# Tuning a minibinder against a LURP-one-related protein

The target was a LURP-one-related family protein from Eubacteriales.

Target sequence: MTKLYIKQKVFSFGDKYNIFNEAGQPVFTVQGEVFTFGAKIHLYDATGAEIFFIQQKLFRFLPEYHIYSGNTLRAIIKKQFSFFTPKLNIQSEFGDYTFVGNLFGMDFSILLDGITVGELHKIWLSWGDSYELSINNDNDIPLFCALSIAIDHCIHNENNN

Starting binder: GLSKEEIIILLIEKTTPVIAHSLKKIEELKKSGGNEQLIISYEDDIKSALDYLYDNTVYVLNN

Folding the sequences together gives this model.
């Protein structure tokens, strides 16, 4: 089980996040573009190299995000219509994941073929909001960071534009 | 309600700002030697706006 802490930076221009391991070391940074109609978000590794680009698709009935590595599409995230709990389907090269939230959209279970492989939890802190990502498989850690950012935008920021 | 013409005008009004903004961003990025993936994302925004305008105009005209 790998745990990462996704912390939104206060007083930043555009959406900015730092992602830390359990030892408190920065492992990824996230930067959104400003002055855009839909979200356009870059994920960088510790060396500053861009690993993923997250794009919100415009003019969709339900929120839809695409994740690219270079020019290669790696994941498609689609919010589903749900009466009770938020539910998102993710199509990726490693399989189809489902993120299923609680009634308040603060905690998500991450399912692969119906099996829980991780969780995303909102942590309330006096200096700002952050998320704890827990995932069973370490080989896709950067992808799940990108998914978590996209889901945060999908659930908490979808009507800001 | 609104006439077919009025609905189509609203569709144009909704899509034109996205197209204009995206064209401006593409020009700026190409001038500065900008990120290719970001340029493609603005090209995709234009395509999405045009598809939305076309599909909804066809629907309005046929119903």
């Amino acid at each position: 089980m790998t745990k990462l802490y996704i912390k939104q930076k206060v007083f930043s221009f555009g959406d900015k996040y730092n992602i830390f391991n359990e030892a408190g070391q920065p492992v990824f940074t996230v930067q959104g573009e400003v002055f855009t109609f839909g979200a356009k978000i870059h994920l960088y590794d510790a060396t500053g190299a861009e690993i993923f680009f997250i794009q919100q698709k415009l003019f969709r009935f339900l929120p839809e995000y695409h994740i690219y590595s270079g020019n290669t599409l790696r994941a498609i995230i689609k919010k589903q219509f749900s009466f009770f709990t938020p539910k998102l389907n993710i199509q990726s090269e490693f399989g189809d994941y489902t993120f299923v939230g609680n009634l308040f959209g603060m905690d998500f279970s991450i399912l692969l073929d119906g099996i829980t492989v991780g969780e995303l939890h909102k942590i309330w802190l006096s200096w700002g909001d952050s998320y704890e990502l827990s995932i069973n498989n370490d080989n896709d850690i950067p992808l799940f960071c990108a998914l978590s950012i996209a889901i945060d935008h999908c659930i908490h920021n979808e009507n800001n534009n | 309600g609104l006439s077919k013409e009025e609905i189509i005008i609203l569709l144009i009004e909704k899509t034109t700002p996205v197209i204009a903004h995206s064209l401006k961003k593409i020009e700026e990025l190409k001038k500065s030697g900008g990120n290719e993936q970001l340029i493609i994302s603005y090209e995709d925004d234009i395509k999405s706006a045009l598809d939305y305008l076309y599909d909804n105009t066809v629907y309005v005209l046929n119903n």

All structures and binding effects described here were computed, and none were measured.

## Around the target's F35 and F59 loops

The first step made H21Y/S48D, and engagement with the target was predicted to intensify. In the binder's first helix, Y21 kept histidine's hydrogen bond to the backbone of target F35 and its contact with target F37, and added packing against F35. In the second helix, S48 had only grazed the target. D48 formed salt bridges with target K57 and R60, leaned on L58 and hydrogen-bonded to its backbone.

A carboxylate suits that positively charged loop, though either swap could have supplied the gain. Meanwhile, binder D44 lost its bonds to target Q55 and K57. This variant became the template, the best design so far and the base for the next step.

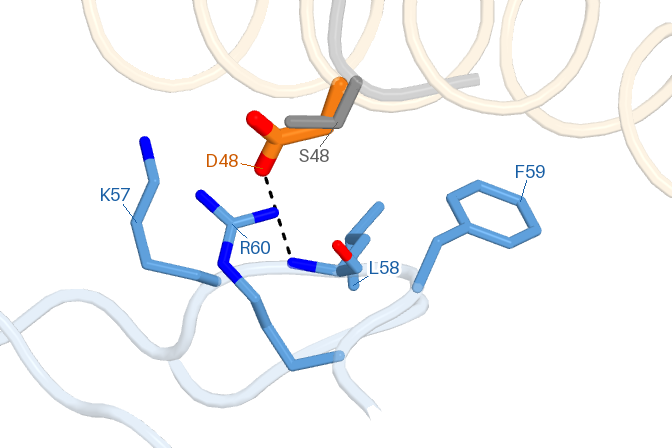
S48D beside target K57, L58, F59 and R60, with the old side chain in gray, the new one in orange and target residues in blue. The close-ups each come from a single predicted structure, whose polar contacts are dashed; only those that persist from model to model count as bonds in the text.

D48S/A49V in the binder was expected to lower affinity sharply. Restoring serine removed the salt bridges and the backbone hydrogen bond. V49 still touched target F59, as alanine had, but binder K14, T15 and V18 all lost that ring. Both the missing charge and the added bulk may have hurt, and the template stayed.

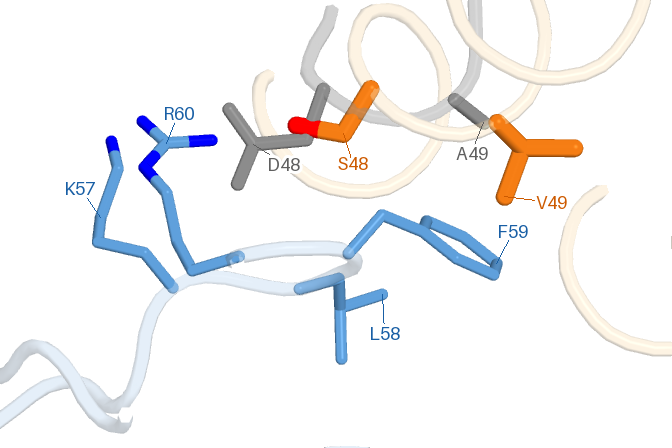
D48S/A49V beside target K57, L58, F59 and R60.

The K14Y/D44N variant was predicted to bind better. Y14, in the first helix, lay against target F59 as lysine had. In the second helix, where D44 had been making little contact, N44 hydrogen-bonded to target Q55 and Y68. An amide can both donate and accept hydrogen bonds, which may suit these neutral partners. Binder N35 lost its bond to target E50, but both swaps joined the template.

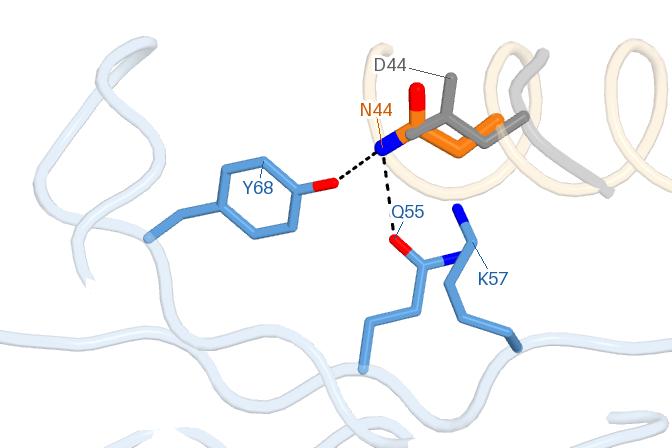
D44N with target Q55, K57 and Y68.

Y14F/V18F/D45I seemed to hurt predicted binding badly. The variant could not be placed reliably on the target, so only the old contacts offered clues. Binder Y14 had touched target F59, V18 had nestled among target F37, L58 and F59, and D45 had bonded to target K40 and Q55. Isoleucine cannot replace a salt bridge or a side-chain hydrogen bond, and a ring at 18 may have been too large.

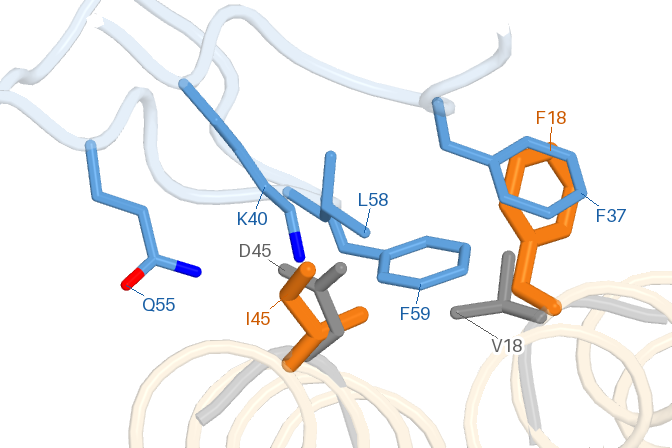
V18F/D45I laid onto the template's pose, with target F37, K40, Q55, L58 and F59.

## Where the second helix meets the target's strands

Given Q37E/A49T, binding was expected to be greatly diminished. Again, no trustworthy bound arrangement emerged. Binder Q37 had rested on target F53 and hydrogen-bonded to the backbone of G70. Glutamate would lose the amide donor and bring a negative charge near target E50. Threonine at 49, like valine earlier, may have crowded target F59.

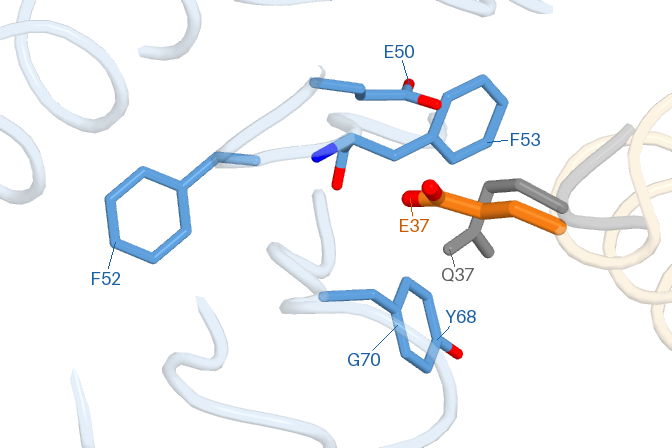
Q37E laid onto the template's pose, with target E50, F52, F53, Y68 and G70.

The T15L/S41T/N44L variant's modelled engagement faded steeply, and its position on the target was uncertain. Binder T15 had touched target F59, while S41 had sat against target K40 and F53, hydrogen-bonding to K40 and Q55. Even an extra methyl may have been awkward there, and leucine at 44 could not make asparagine's hydrogen bonds. The template was unchanged.

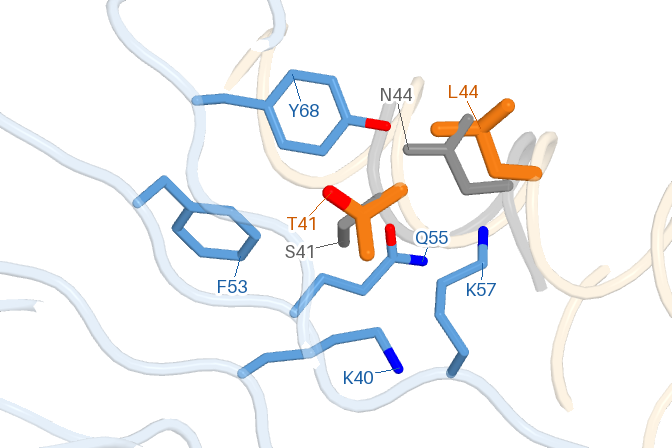
S41T/N44L with target K40, F53, Q55, K57 and Y68.

L38V/N44Q/Y52F was expected to leave affinity about intact. The smaller V38 still reached target E33, and the longer Q44 hydrogen-bonded to target K57 instead of Q55 and Y68. Binder F52 kept the contact with target F59, suggesting that the tyrosine hydroxyl mattered little. None of these swaps was carried forward.

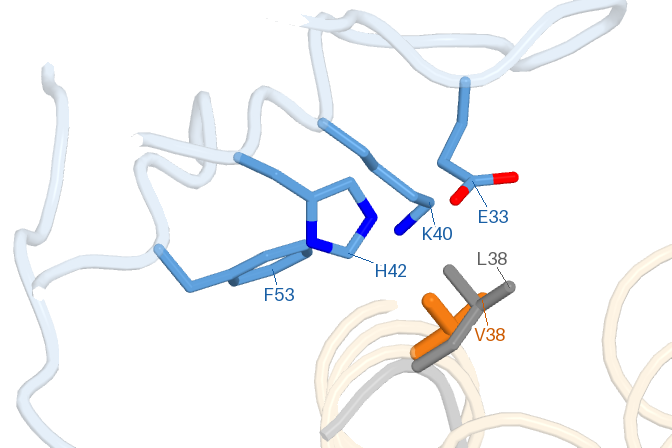
L38V with target E33, K40, H42 and F53.

The Y14I/G33D/I40F variant was computed to bind better. Binder I40 had only brushed target N71, whereas F40 packed against both Y68 and N71. I14 largely withdrew from target F59, and position 33, in the binder's loop, made no lasting contact before or after. The broad aromatic face at 40 was the likeliest source of the gain, though it was not tested alone. All three swaps entered the template.

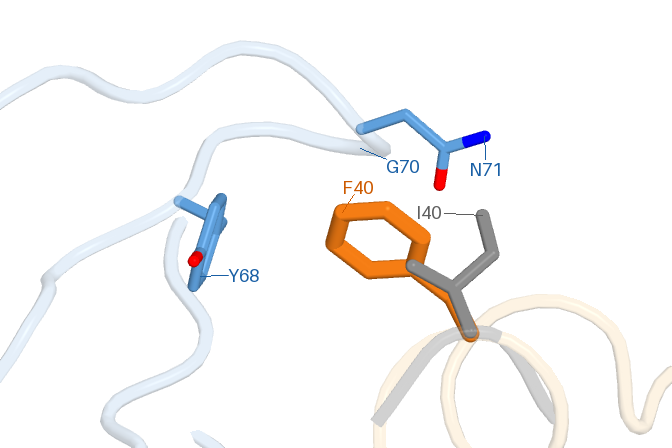
I40F with target Y68, G70 and N71.

Q37E/S41V/N44D appeared to do heavy damage to predicted binding. E37 gave up glutamine's hold on target F53 and G70, leaving only a faint touch on N71. V41 still packed against the strands but had no hydroxyl to bond to target K40. D44 traded a hydrogen bond to target Q55 for a salt bridge with K57, which evidently could not rescue the set.

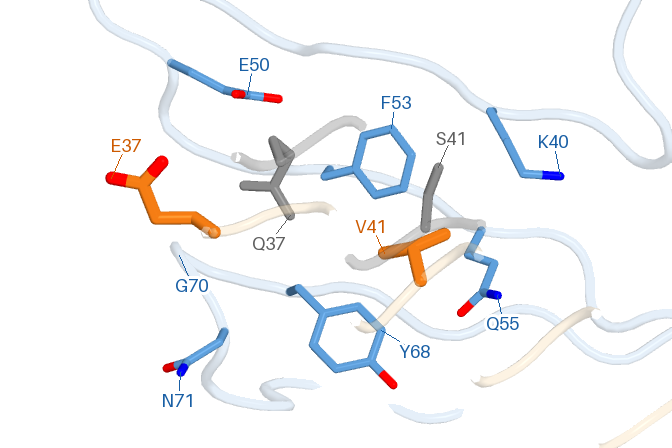
Q37E/S41V with target K40, E50, F53, Q55, Y68, G70 and N71.

With Q37M/S41W, the expectation was for far weaker binding, and no dependable complex was found. Methionine lacks the amide with which binder Q37 had probably held the target's G70 backbone. Tryptophan was likely too big for position 41, where the helix ran close enough to bond to the target through its own backbone.

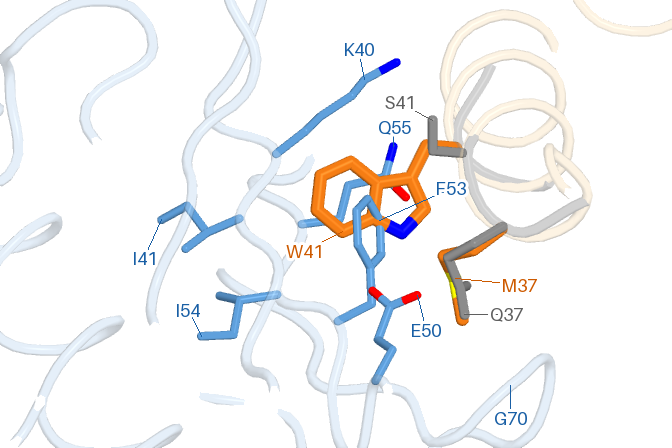
Q37M/S41W laid onto the template's pose, with nearby target residues including K40, F53, Q55 and G70.

## The aromatic contacts and their polar neighbours

The Y21E/Y52F variant's predicted engagement remained roughly steady. E21 lost the hydrogen bond to the backbone of target F35 but still lay against target F37, so that bond looked dispensable. Binder F52 again preserved the contact with target F59. The template kept both tyrosines.

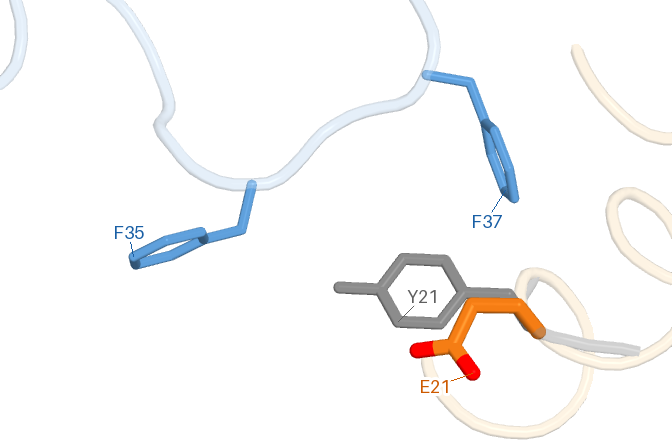
Y21E with target F35 and F37.

Q37Y/D45E was expected to lower affinity greatly. Y37 lost the bond to the G70 backbone but spread across target E50, F53, G70 and N71 and made new hydrogen bonds. E45 kept the salt bridge to target K40 while losing the bond to Q55, and binder S41 lost its contacts with K40. The larger side chains may have disturbed a polar network worth more than the added surface.

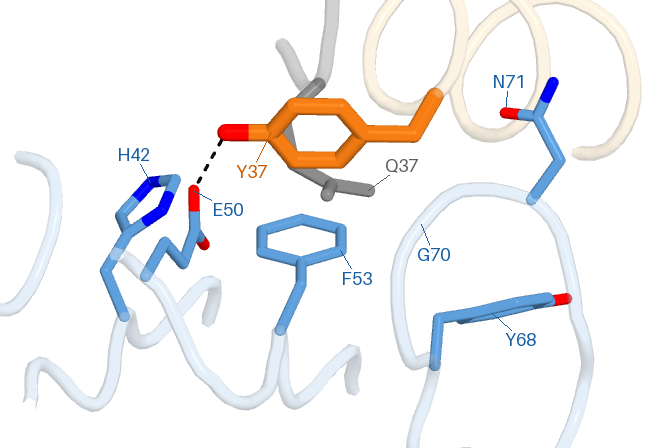
Q37Y with target H42, E50, F53, Y68, G70 and N71.

The Q37L/N44F variant was predicted to bind worse. L37 stayed on target F53 without bonding to G70, and F44 packed against target Q55 and Y68 in place of the hydrogen bond to Q55. Greasy contact seemed a poor substitute for polar bonding at one or both sites.

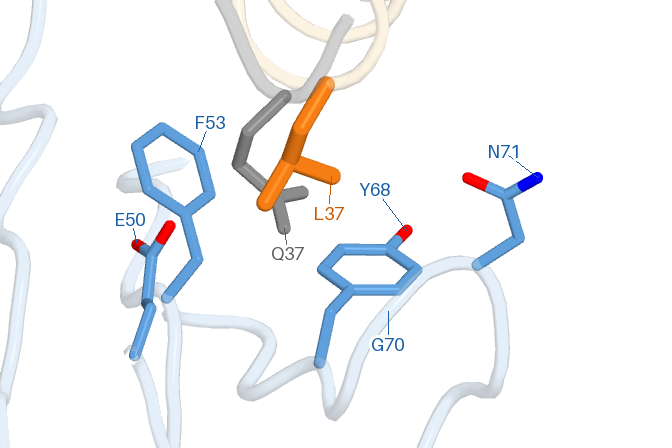
Q37L with target E50, F53, Y68, G70 and N71.

Y21T/F40K/N44D seemed to hurt modelled binding. T21 kept target F37 but lost the F35 backbone bond, a loss already tolerated with glutamate. The other swaps were therefore likelier causes: lysine at binder position 40 abandoned the packing against target Y68 and N71, and D44 lost the hydrogen bond to target Q55.

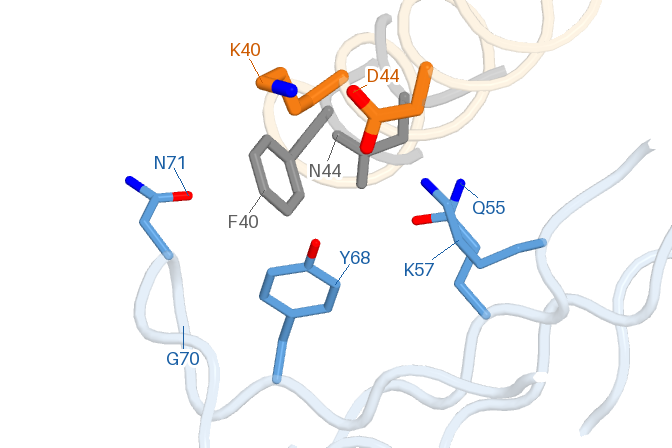
F40K/N44D with target Q55, K57, Y68, G70 and N71.

## Around the target's Q55 and L58

Given I14V/D45E, binding was expected to diminish. Valine, like isoleucine, hardly reached target F59. E45 again held target K40 but lost Q55, and binder D48 lost its packing and backbone bond with target L58. Glutamate's extra methylene probably preserved the charge while spoiling the fit.

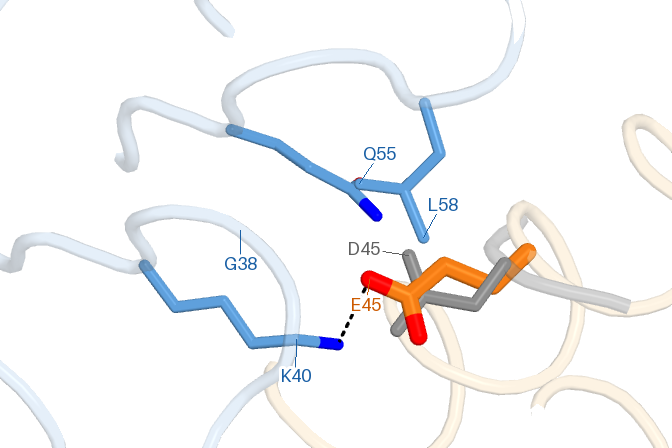
D45E with target G38, K40, Q55 and L58.

The V18I/Y21F/F40L variant's engagement was predicted to fade. I18 retained valine's partners, target F37 and F59, and L40 still reached target Y68 and N71. F21 lost the bond to target F35, and binder A49 slipped off F59. Since the F35 bond had been expendable before, the contacts did not clearly explain this decline.

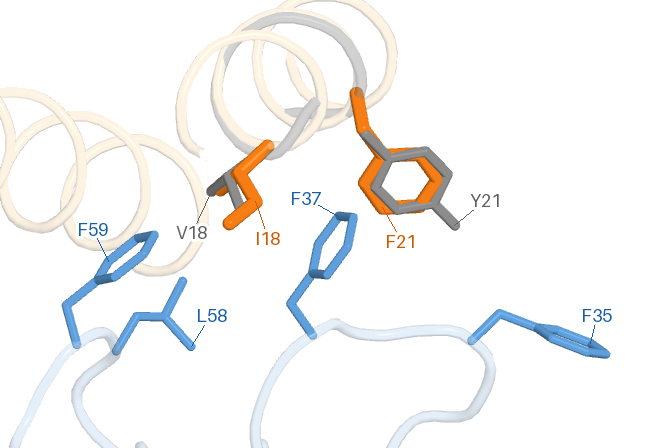
V18I/Y21F with target F35, F37, L58 and F59.

S41Y/D48H was expected to lower affinity drastically, and the binder's placement could not be trusted. Tyrosine put a large ring where serine had fitted closely against target K40 and F53. Histidine removed the negative charge that had paired with target K57 and R60. Either change could have been responsible, and neither was kept.

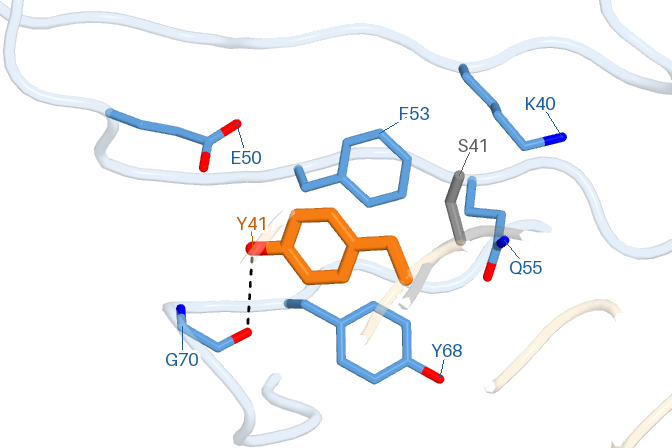
S41Y with target K40, E50, F53, Q55, Y68 and G70.

## The whole interface

The best design was the template produced by Y14I/G33D/I40F. Relative to the start it carried K14I/H21Y/G33D/I40F/D44N/S48D, and it was predicted to bind far better, with a confidently modelled interface.

Final binder: GLSKEEIIILLIEITTPVIAYSLKKIEELKKSDGNEQLIFSYENDIKDALDYLYDNTVYVLNN

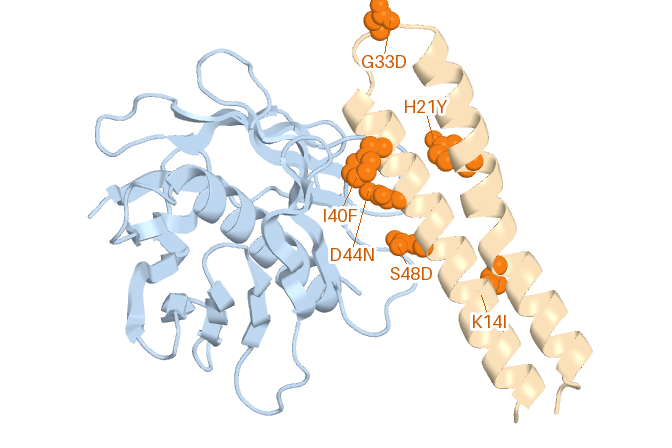
The final complex, with the target in pale blue, the binder in pale orange and side chains that differ from the start as orange spheres.

The predictions favored a row of short polar side chains along the binder's second helix: S41 against target K40 and F53, N44 bonding to Q55, D45 linking K40 and Q55, and D48 pairing with K57 and R60. Beside them, they favored glutamine at binder position 37 for target F53 and G70, and an aromatic ring at 40 for target Y68 and N71.

Target F59 was covered by binder T15, V18, A49 and a ring at 52, and target F37 by binder V18 and Y21. Binder positions 14, 21, 38 and 52 tolerated some variation, and 44 accepted a longer amide.

The predictions argued against enlarging binder S41 or A49, replacing Q37, lengthening D45, removing the charge at 45 or 48, and putting an acid or a hydrophobe at 44. Because swaps always came in groups, each of these preferences remained an inference.